Nanobody design against a TerB family tellurite resistance protein

Target, from a Sphingobacteriaceae bacterium: MFRKDYLQRQFEEFGKVLATILGFKKSGDMQSFENEIEKAVKTFTALELDALLKMDLESFEKMVKHNETLRPDQIKILADLFYERSFVFDKQEQAEDMKDMLSRAYFLYKRYTQELTANEFNLEVNYRLQMITEIIHQPNLQ

Starting nanobody, numbered sequentially like the target: QVQLVESGGGLVQAGGSLRLSCAASGSISSIIVSGWYRQAPGKQRELVAAILHGGRLKYADSVKGRFTLSRDNAKNTVYLQMNSLKPEDTAVYYCNVWAGRDYWGQGTQVTVSS

Modelled complex:
Amino acid sequence: MFRKDYLQRQFEEFGKVLATILGFKKSGDMQSFENEIEKAVKTFTALELDALLKMDLESFEKMVKHNETLRPDQIKILADLFYERSFVFDKQEQAEDMKDMLSRAYFLYKRYTQELTANEFNLEVNYRLQMITEIIHQPNLQ
Amino acid sequence: QVQLVESGGGLVQAGGSLRLSCAASGSISSIIVSGWYRQAPGKQRELVAAILHGGRLKYADSVKGRFTLSRDNAKNTVYLQMNSLKPEDTAVYYCNVWAGRDYWGQGTQVTVSS
């Protein structure tokens, strides 16, 4: 009961934050976009964005795979933030940065799917998992 | 720490077949994407075939219907069955594995004579 009310408030608050982030991206306000993502990571997961980004990919994957403190909703929130952040990189000139961020989002989404029993909530996440591997392995990103 | 070793290349007549193997050795976390690229002299490296997330297969248009990609997860090995080979398939074939970052093999030469 008590945890369910908390999760519902988290879901509603993140929905508003994500809409704000996407609005900044659409308008081209990249400083506000970055600031709001950093704030959202801290607010919803208690983690620091810069600390996460300083991990190499192998360390990040291990942290995600073995993490026992984040709830599944927090894992999804972090994945959504990393996914959206990946598309601020120019895919021709900053392909490695985009690929790195998409890889981090991939590990988080994959972990999230392992926390669920059915796939009815996973349609968006499964689509994103497929699309990430499509994006990373297109010739213009090599 | 991770090494990919290609094998199975060689010289073959047009219309013939070859099977390439790529064995991964060393410590690797999870193979998410695996596949083959090729590079002919003076050309850019191009995708030939990949196994993407969920086992989804992607082939270059030039090889569809002729090449078949498969993977044996127990052996950490990726295979490319190449049938109906053409002189245009002559290239160095490189194995690629993506497990959060790219790993590449050293290449195996495939030469298709007319």
């Amino acid at each position: 009961m008590f945890r369910k009310d908390y999760l519902q408030r988290q879901f509603e608050e993140f929905g508003k934050v994500l809409a704000t982030i996407l609005g900044f991206k659409k308008s081209g306000d990249m400083q506000s976009f970055e600031n709001e993502i950093e704030k959202a990571v801290k607010t919803f997961t208690a983690l620091e964005l810069d600390a996460l980004l300083k991990m190499d990919l192998e360390s990040f994957e291990k942290m995600v795979k073995h993490n026992e403190t984040l709830r599944p909703d927090q894992i999804k929130i972090l994945a959504d933030l990393f996914y959206e952040r990946s598309f601020v990189f120019d895919k021709q000139e900053q392909a490695e940065d985009m690929k790195d961020m998409l890889s981090r989002a991939y590990f988080l989404y994959k972990r999230y799917t392992q926390e669920l029993t059915a796939n009815e909530f996973n349609l968006e996440v499964n689509y994103r998992l497929q699309m990430i591997t499509e994006i990373i392995h297109q010739p213009n990103l090599q | 720490q991770v090494q990919l070793v290609e094998s199975g290349g060689g010289l073959v007549q047009a219309g013939g077949s070859l099977r390439l193997s790529c064995a991964a050795s060393g410590s690797i976390s999870s193979i998410i994407v695996s596949g083959w690229y090729r590079q002919a002299p003076g050309k850019q490296r191009e995708l030939v075939a990949a196994i993407l997330h969920g086992g989804r297969l992607k082939y270059a248009d030039s090889v569809k219907g002729r090449f078949t990609l498969s993977r044996d997860n127990a052996k950490n090995t990726v295979y490319l069955q190449m049938n109906s080979l053409k002189p245009e398939d002559t290239a160095v074939y490189y194995c690629n594995v993506w497990a959060g970052r790219d790993y590449w093999g050293q290449g195996t030469q495939v030469t298709v004579s007319s």

All structures and outcomes here are computed rather than measured, and real binding may differ.

Trial 1. Asn96→Val and Arg101→Tyr, both in CDR3, are predicted to impair binding. Neither this variant nor the starting nanobody has a reliable placement on the target, so contacts cannot explain the difference. The starting design remains the baseline.

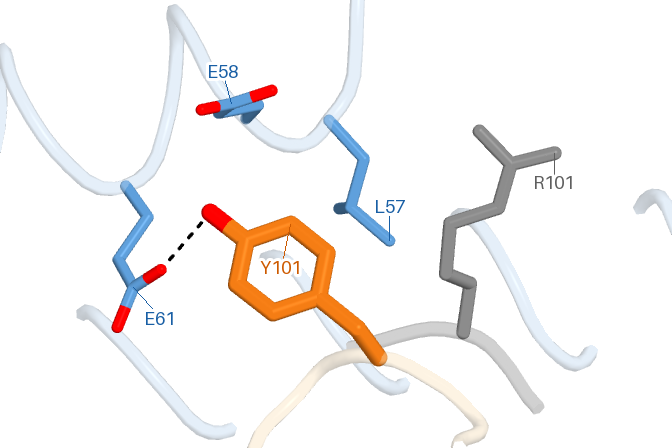
Arg101→Tyr near target Leu57, Glu58 and Glu61, with old side chains gray, new ones orange and target residues blue in all close-ups. In every panel, a dashed line is a polar contact in that particular model; some don't hold up in repeat predictions, and the text doesn't count them.

Trial 2. With His53→Phe in CDR2 and Trp98→Phe in CDR3, predicted binding is improved. The nanobody now takes up a defined position. Phe53 lies against target Tyr106, Lys110, Leu129, Gln130 and Thr133, and makes a backbone hydrogen bond with Thr133. Phe98 rests on target Lys99 and Ile136. Nonpolar rings plausibly suit these partly hydrophobic helix surfaces, though the credit cannot be divided between them. Both edits enter the baseline.

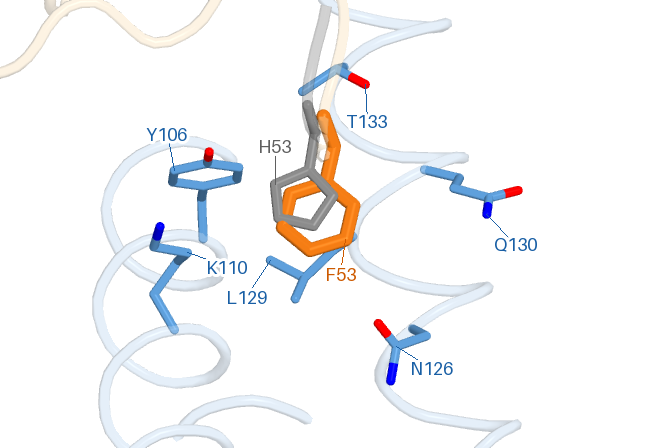
His53→Phe with target Tyr106, Lys110, Asn126, Leu129, Gln130 and Thr133.

Trial 3. Phe53→Arg is predicted to impair binding severely. The ring's contacts, including those with target Tyr106 and Leu129, give way to an uncertain pose. A flexible, charged side chain is probably a poor cover for this patch, and it may be repelled by target Lys110. Phe53 stays.

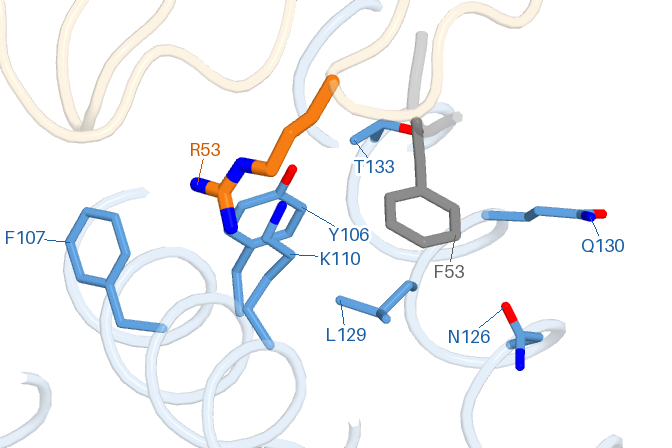
Phe53→Arg laid onto the baseline pose, with target residues including Tyr106, Lys110 and Leu129.

Trial 4. Predicted binding is greatly reduced by Ser29→Arg in CDR1 with Arg56→His in CDR2. In the baseline, Ser29 only grazes target Glu58 and Glu61, while Arg56 lies along target Gln130 and forms a salt bridge with Glu134. The variant cannot be placed reliably. Losing that bridge or adding bulk at position 29 could be responsible, and both edits are dropped.

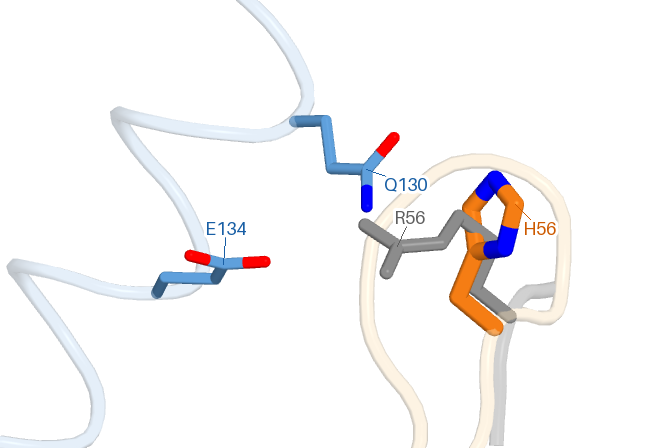
Arg56→His with target Gln130 and Glu134.

Trial 5. Ser30→Asp, in CDR1, sharply reduces predicted binding. Ser30 hydrogen-bonds to target Glu61, both directly and through the backbone, and touches target Phe107. With aspartate, no clear pose remains. In this arrangement the edit would put one negative charge beside another, a likely source of repulsion. The baseline is unchanged.

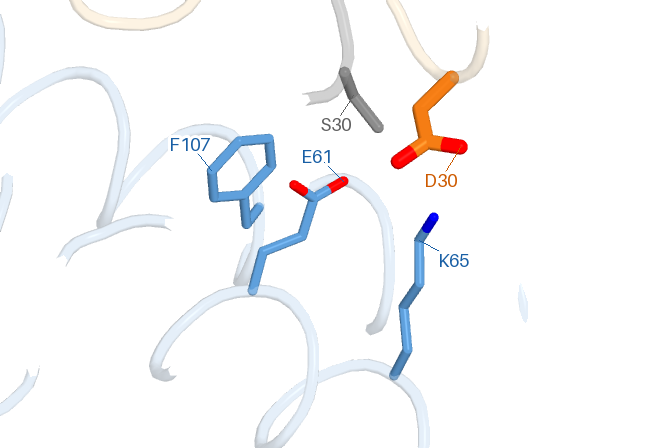
Ser30→Asp laid onto the baseline pose, with target Glu61, Lys65 and Phe107.

Trial 6. Gly54→Leu in CDR2 is predicted to impair binding strongly. Gly54 has no persistent contact with the target, yet the leucine variant loses its defined placement. The contacts offer no explanation, and the edit is not kept.

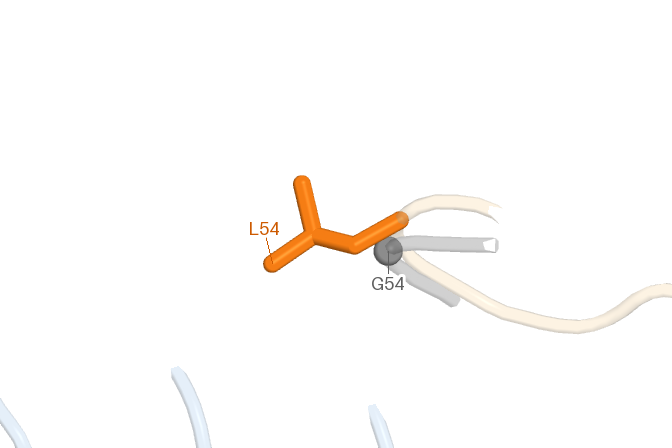
Gly54→Leu, with no target residue close enough to be drawn.

Trial 7. Together, Ser30→Asp, Val33→Ser in CDR1 and Arg56→Asn are predicted to improve binding. The pose shifts, and Asp30 has no lasting target contact, which may spare it the repulsion suspected in trial 5. Val33 lay against target Thr133, Ile136 and His137; Ser33 stays on Thr133 and hydrogen-bonds to His137. Asn56 gives up the salt bridge to target Glu134 and just brushes Gln130.

Elsewhere, binder Phe53 reaches target Asn126, and binder Ile32 leaves target Ser103 and Phe107. Tyr37, in the nanobody framework, trades a hydrogen bond to the backbone of target His137 for close contact with His137 and Gln142. No single edit can be credited, and all three join the baseline.

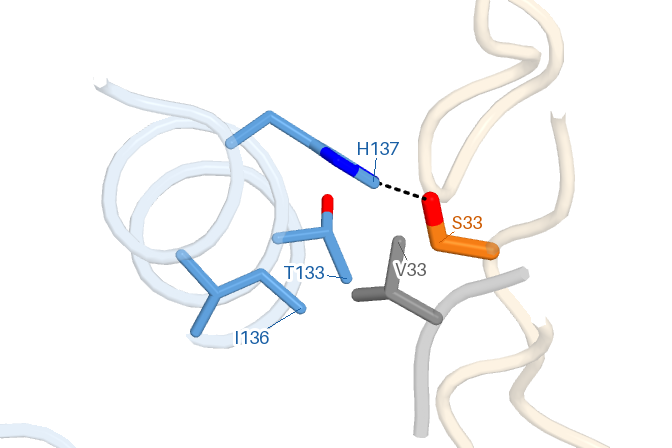
Val33→Ser with target Thr133, Ile136 and His137.

Trial 8. Predicted binding falls steeply with Phe98→Tyr. Phe98 sits among target Tyr106, Ile132 and Ile136. Tyr98 keeps Ile136 but otherwise turns to target Lys99 and a hydrogen bond with Ser103. Binder Asp30 gains a salt bridge to target Lys65 but also comes close to the like-charged Glu61. The added hydroxyl seems to draw the ring out of a hydrophobic site, a loss the new polar contacts do not repay. Phe98 is retained.

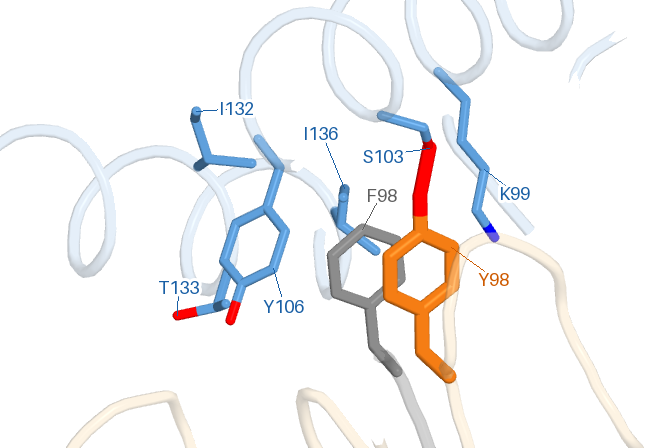
Phe98→Tyr with target Lys99, Ser103, Tyr106, Ile132, Thr133 and Ile136.

Trial 9. Ser29→Glu and Ile31→Trp in CDR1, with Gly100→Ile in CDR3, are predicted to impair binding. Glu29 exchanges light contact with target Tyr106 and Lys110 for a salt bridge to Lys65. Trp31, like the isoleucine, only skims target Tyr106. Ile100 meets target Leu57 and Glu58 but lacks the glycine's backbone hydrogen bond to Ser103. Binder Arg101 also loses its salt bridge to target Glu61, which binder Asp30 now approaches, and binder Phe98 leaves target Tyr106. These losses appear to outweigh the gains, and the baseline stands.

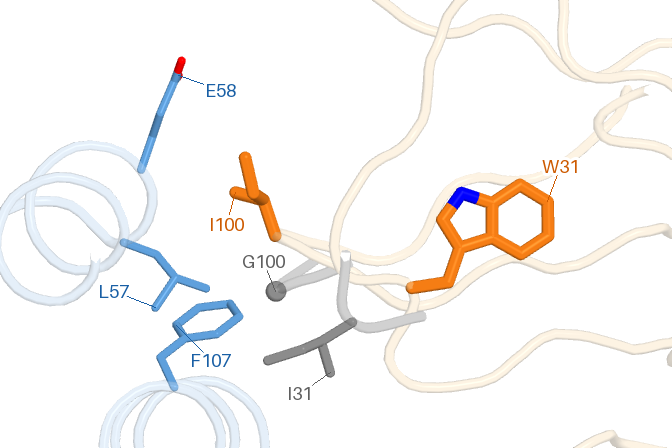
Gly100→Ile and Ile31→Trp, the old binder laid onto the new pose, with target Leu57, Glu58 and Phe107.

Trial 10. Under Gly100→Pro and Arg101→Trp, predicted binding is much reduced. The baseline's backbone hydrogen bond from Gly100 to target Ser103 and its salt bridge from Arg101 to target Glu61 are replaced by an unsettled pose. Proline restricts the backbone and tryptophan carries no charge, so either could unseat CDR3. Neither is kept.

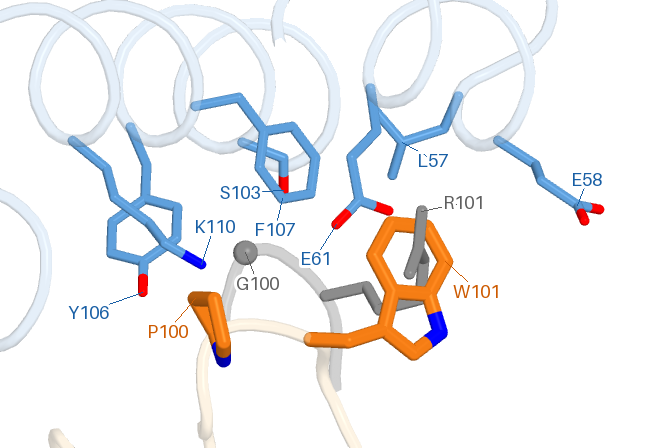
Arg101→Trp and Gly100→Pro laid onto the baseline pose, with target residues including Glu61, Ser103 and Phe107.

Trial 11. A large drop in predicted binding follows Ile31→Val, Gly100→Tyr and Asp102→Asn. Ile31 has only marginal contact with target Tyr106, but in CDR3 Gly100 bonds to target Ser103 and Asp102 pairs with target Lys99. The variant has no dependable placement. A bulky ring at 100 or the missing charge at 102 may be the cause, and the set is discarded.

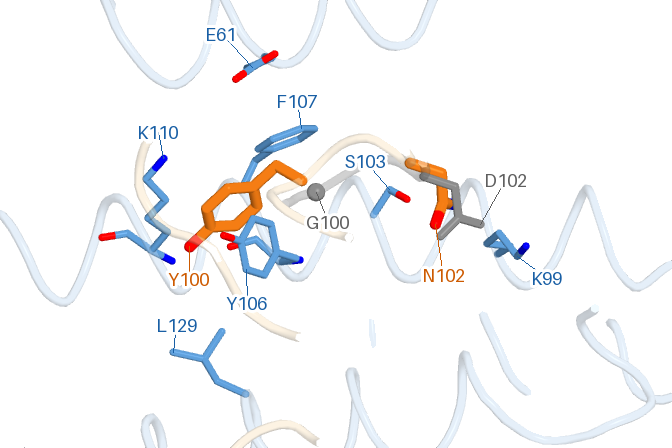
Gly100→Tyr and Asp102→Asn laid onto the baseline pose, with target residues including Lys99, Ser103 and Tyr106.

Trial 12. Ser33→His, with Ala50→Gln and Phe53→Tyr in CDR2, is predicted to impair binding heavily. Ser33 and Ala50 are small residues that meet target His137, while Phe53 spans target Asn126, Leu129, Gln130 and Thr133. All three replacements are larger, and the pose becomes uncertain, perhaps through crowding along this helix. The baseline does not change.

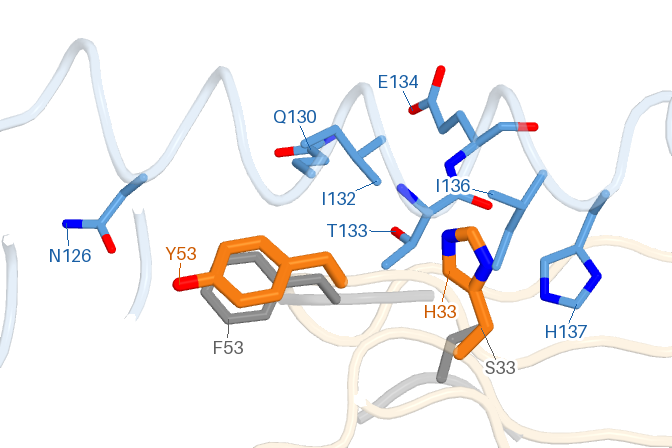
Phe53→Tyr and Ser33→His laid onto the baseline pose, with target residues including Gln130, Thr133 and His137.

Trial 13. Predicted binding is reduced with Ser29→Pro and Asp102→Leu. The nanobody docks differently. Pro29 loses the serine's faint contact with target Tyr106 and Lys110, and Leu102 lies against target Glu124 instead of forming a salt bridge with Lys99. That charge pair may help hold the baseline's orientation, although the proline could also drive the move. Both edits are set aside.

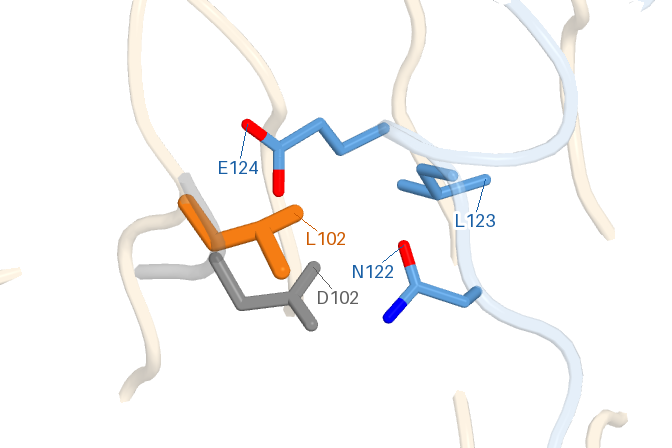
Asp102→Leu, the old binder laid onto the new pose, with target Asn122, Leu123 and Glu124.

Trial 14. Gly54→Leu, now on the baseline from trial 7, is predicted to improve binding greatly. Where glycine had no stable contact, Leu54 rests against target Gln130 and makes a backbone hydrogen bond with it. Binder Phe53 and Asn56 gain hydrogen bonds to the same glutamine, and binder Tyr37 gains one to target Gln142, while binder Phe98 loses contact with target Tyr106. Leucine appears to settle CDR2 around Gln130. The same edit was unfavorable in trial 6, so its value depends on the intervening changes at positions 30, 33 and 56, possibly through the shifted pose. Leu54 enters the baseline.

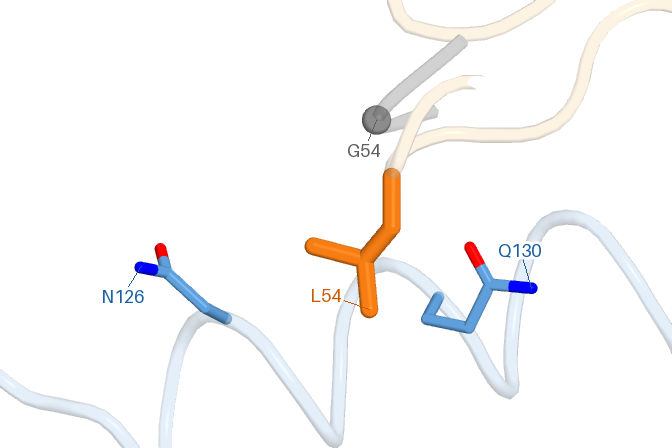
Gly54→Leu with target Asn126 and Gln130.

Trial 15. Ser33→Pro, Ala50→Pro and Asp102→Gly reduce predicted binding drastically. In the baseline, Ser33 hydrogen-bonds to target His137, Ala50 touches that histidine, and Asp102 pairs with target Lys99. The variant finds no consistent position. It lacks both the hydroxyl and the charge, and the prolines may distort the nanobody's strands. None of the edits is carried forward.

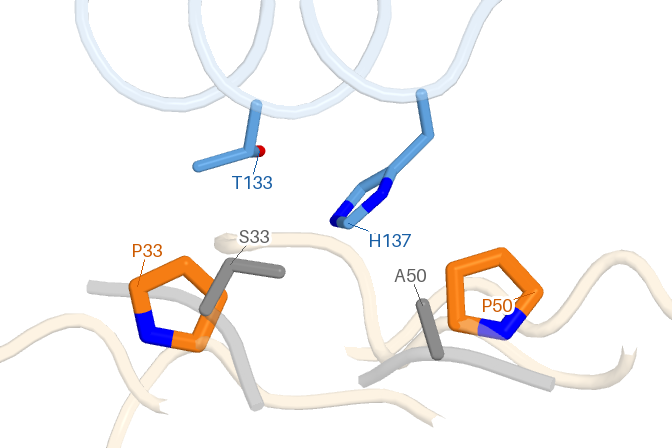
Ser33→Pro and Ala50→Pro laid onto the baseline pose, with target Thr133 and His137.

Trial 16. Predicted binding is far weaker with Ser29→Gln, Leu52→Asn in CDR2 and Asn96→His. Ser29 makes a backbone hydrogen bond with target Lys110, Leu52 covers target Gln130, Thr133 and Glu134, and Asn96 only just reaches target His137. After the edits, the placement is unreliable. Putting a polar residue at the well-engaged position 52 is a plausible cause, though it is not tested alone. The baseline is kept.

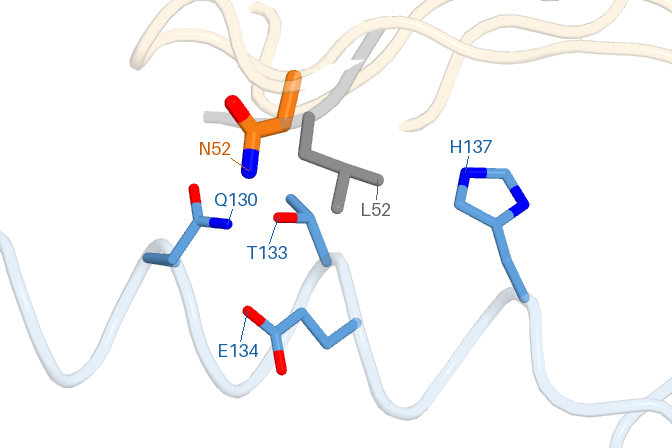
Leu52→Asn laid onto the baseline pose, with target Gln130, Thr133, Glu134 and His137.

Trial 17. Ile32→Gln in CDR1, Ala50→Asp and Leu52→Val are predicted to impair binding severely. Ile32 normally lies against target Tyr106 and Thr133, Ala50 against His137, and Leu52 along Gln130, Thr133 and Glu134. No clear pose survives. Making two nonpolar contacts polar and shortening another probably spoils the fit, so the baseline again stands.

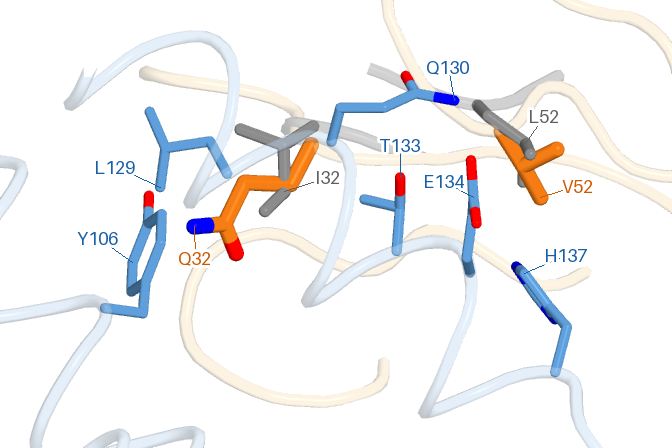
Ile32→Gln and Leu52→Val laid onto the baseline pose, with target residues including Tyr106, Thr133 and Glu134.

Trial 18. With Ala99→Leu in CDR3, predicted binding is greatly reduced. The alanine lightly touches target Tyr106 and Phe107, and the leucine does no more with Leu57 and Phe107. The larger changes are in CDR1. Binder Asp30 loses its backbone hydrogen bond to target Tyr106 and its salt bridge to Lys110, ending up paired with Lys65 but near Glu61. Binder Ile32 moves from target Thr133 to Ser103. The extra bulk seems to displace the nanobody without adding useful contact, and Ala99 stays.

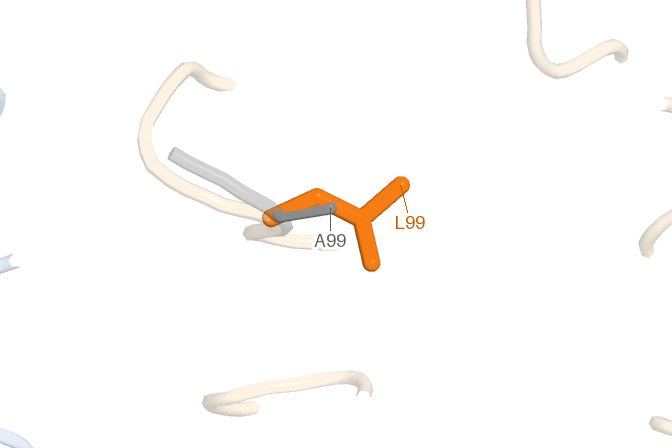
Ala99→Leu, the old binder laid onto the new pose, with no target residue close enough to be drawn.

The best design overall comes from trial 14 and carries Ser30→Asp, Val33→Ser, His53→Phe, Gly54→Leu, Arg56→Asn and Trp98→Phe. Its interface is confidently modelled, and its predicted binding is greatly improved over the start.

Final nanobody: QVQLVESGGGLVQAGGSLRLSCAASGSISDIISSGWYRQAPGKQRELVAAILFLGNLKYADSVKGRFTLSRDNAKNTVYLQMNSLKPEDTAVYYCNVFAGRDYWGQGTQVTVSS

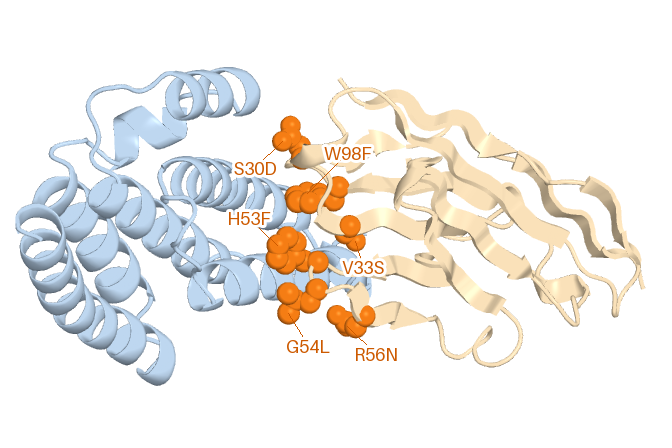
The whole final complex, with the target pale blue, the binder pale orange and side chains that differ from the start as orange spheres.

Against this target, the predictions favor close coverage of the helix face from Asn126 to His137. The binder does this with phenylalanine at 53 and 98 and aliphatic side chains at 32, 52 and 54. Binder residues 53, 54 and 56 supply hydrogen bonds to target Gln130, while small residues at 33 and 50, with framework Tyr37 and Leu47, surround target His137. Complementary charges complete the modelled interface: binder Asp30 with target Lys110, binder Arg101 with target Glu61, and binder Asp102 with target Lys99.

The predictions disfavor arginine at binder position 53, tyrosine at 98, leucine at 99 and poses that bring binder Asp30 near target Glu61. They also lean toward keeping binder Gly100 and Asp102 and avoiding polar replacements at 32, 50 and 52, though that evidence comes only from combined edits. Asp30 and Leu54 are favored only in the company of the other retained edits, so an edit disfavored in one pose can be worth trying again in another.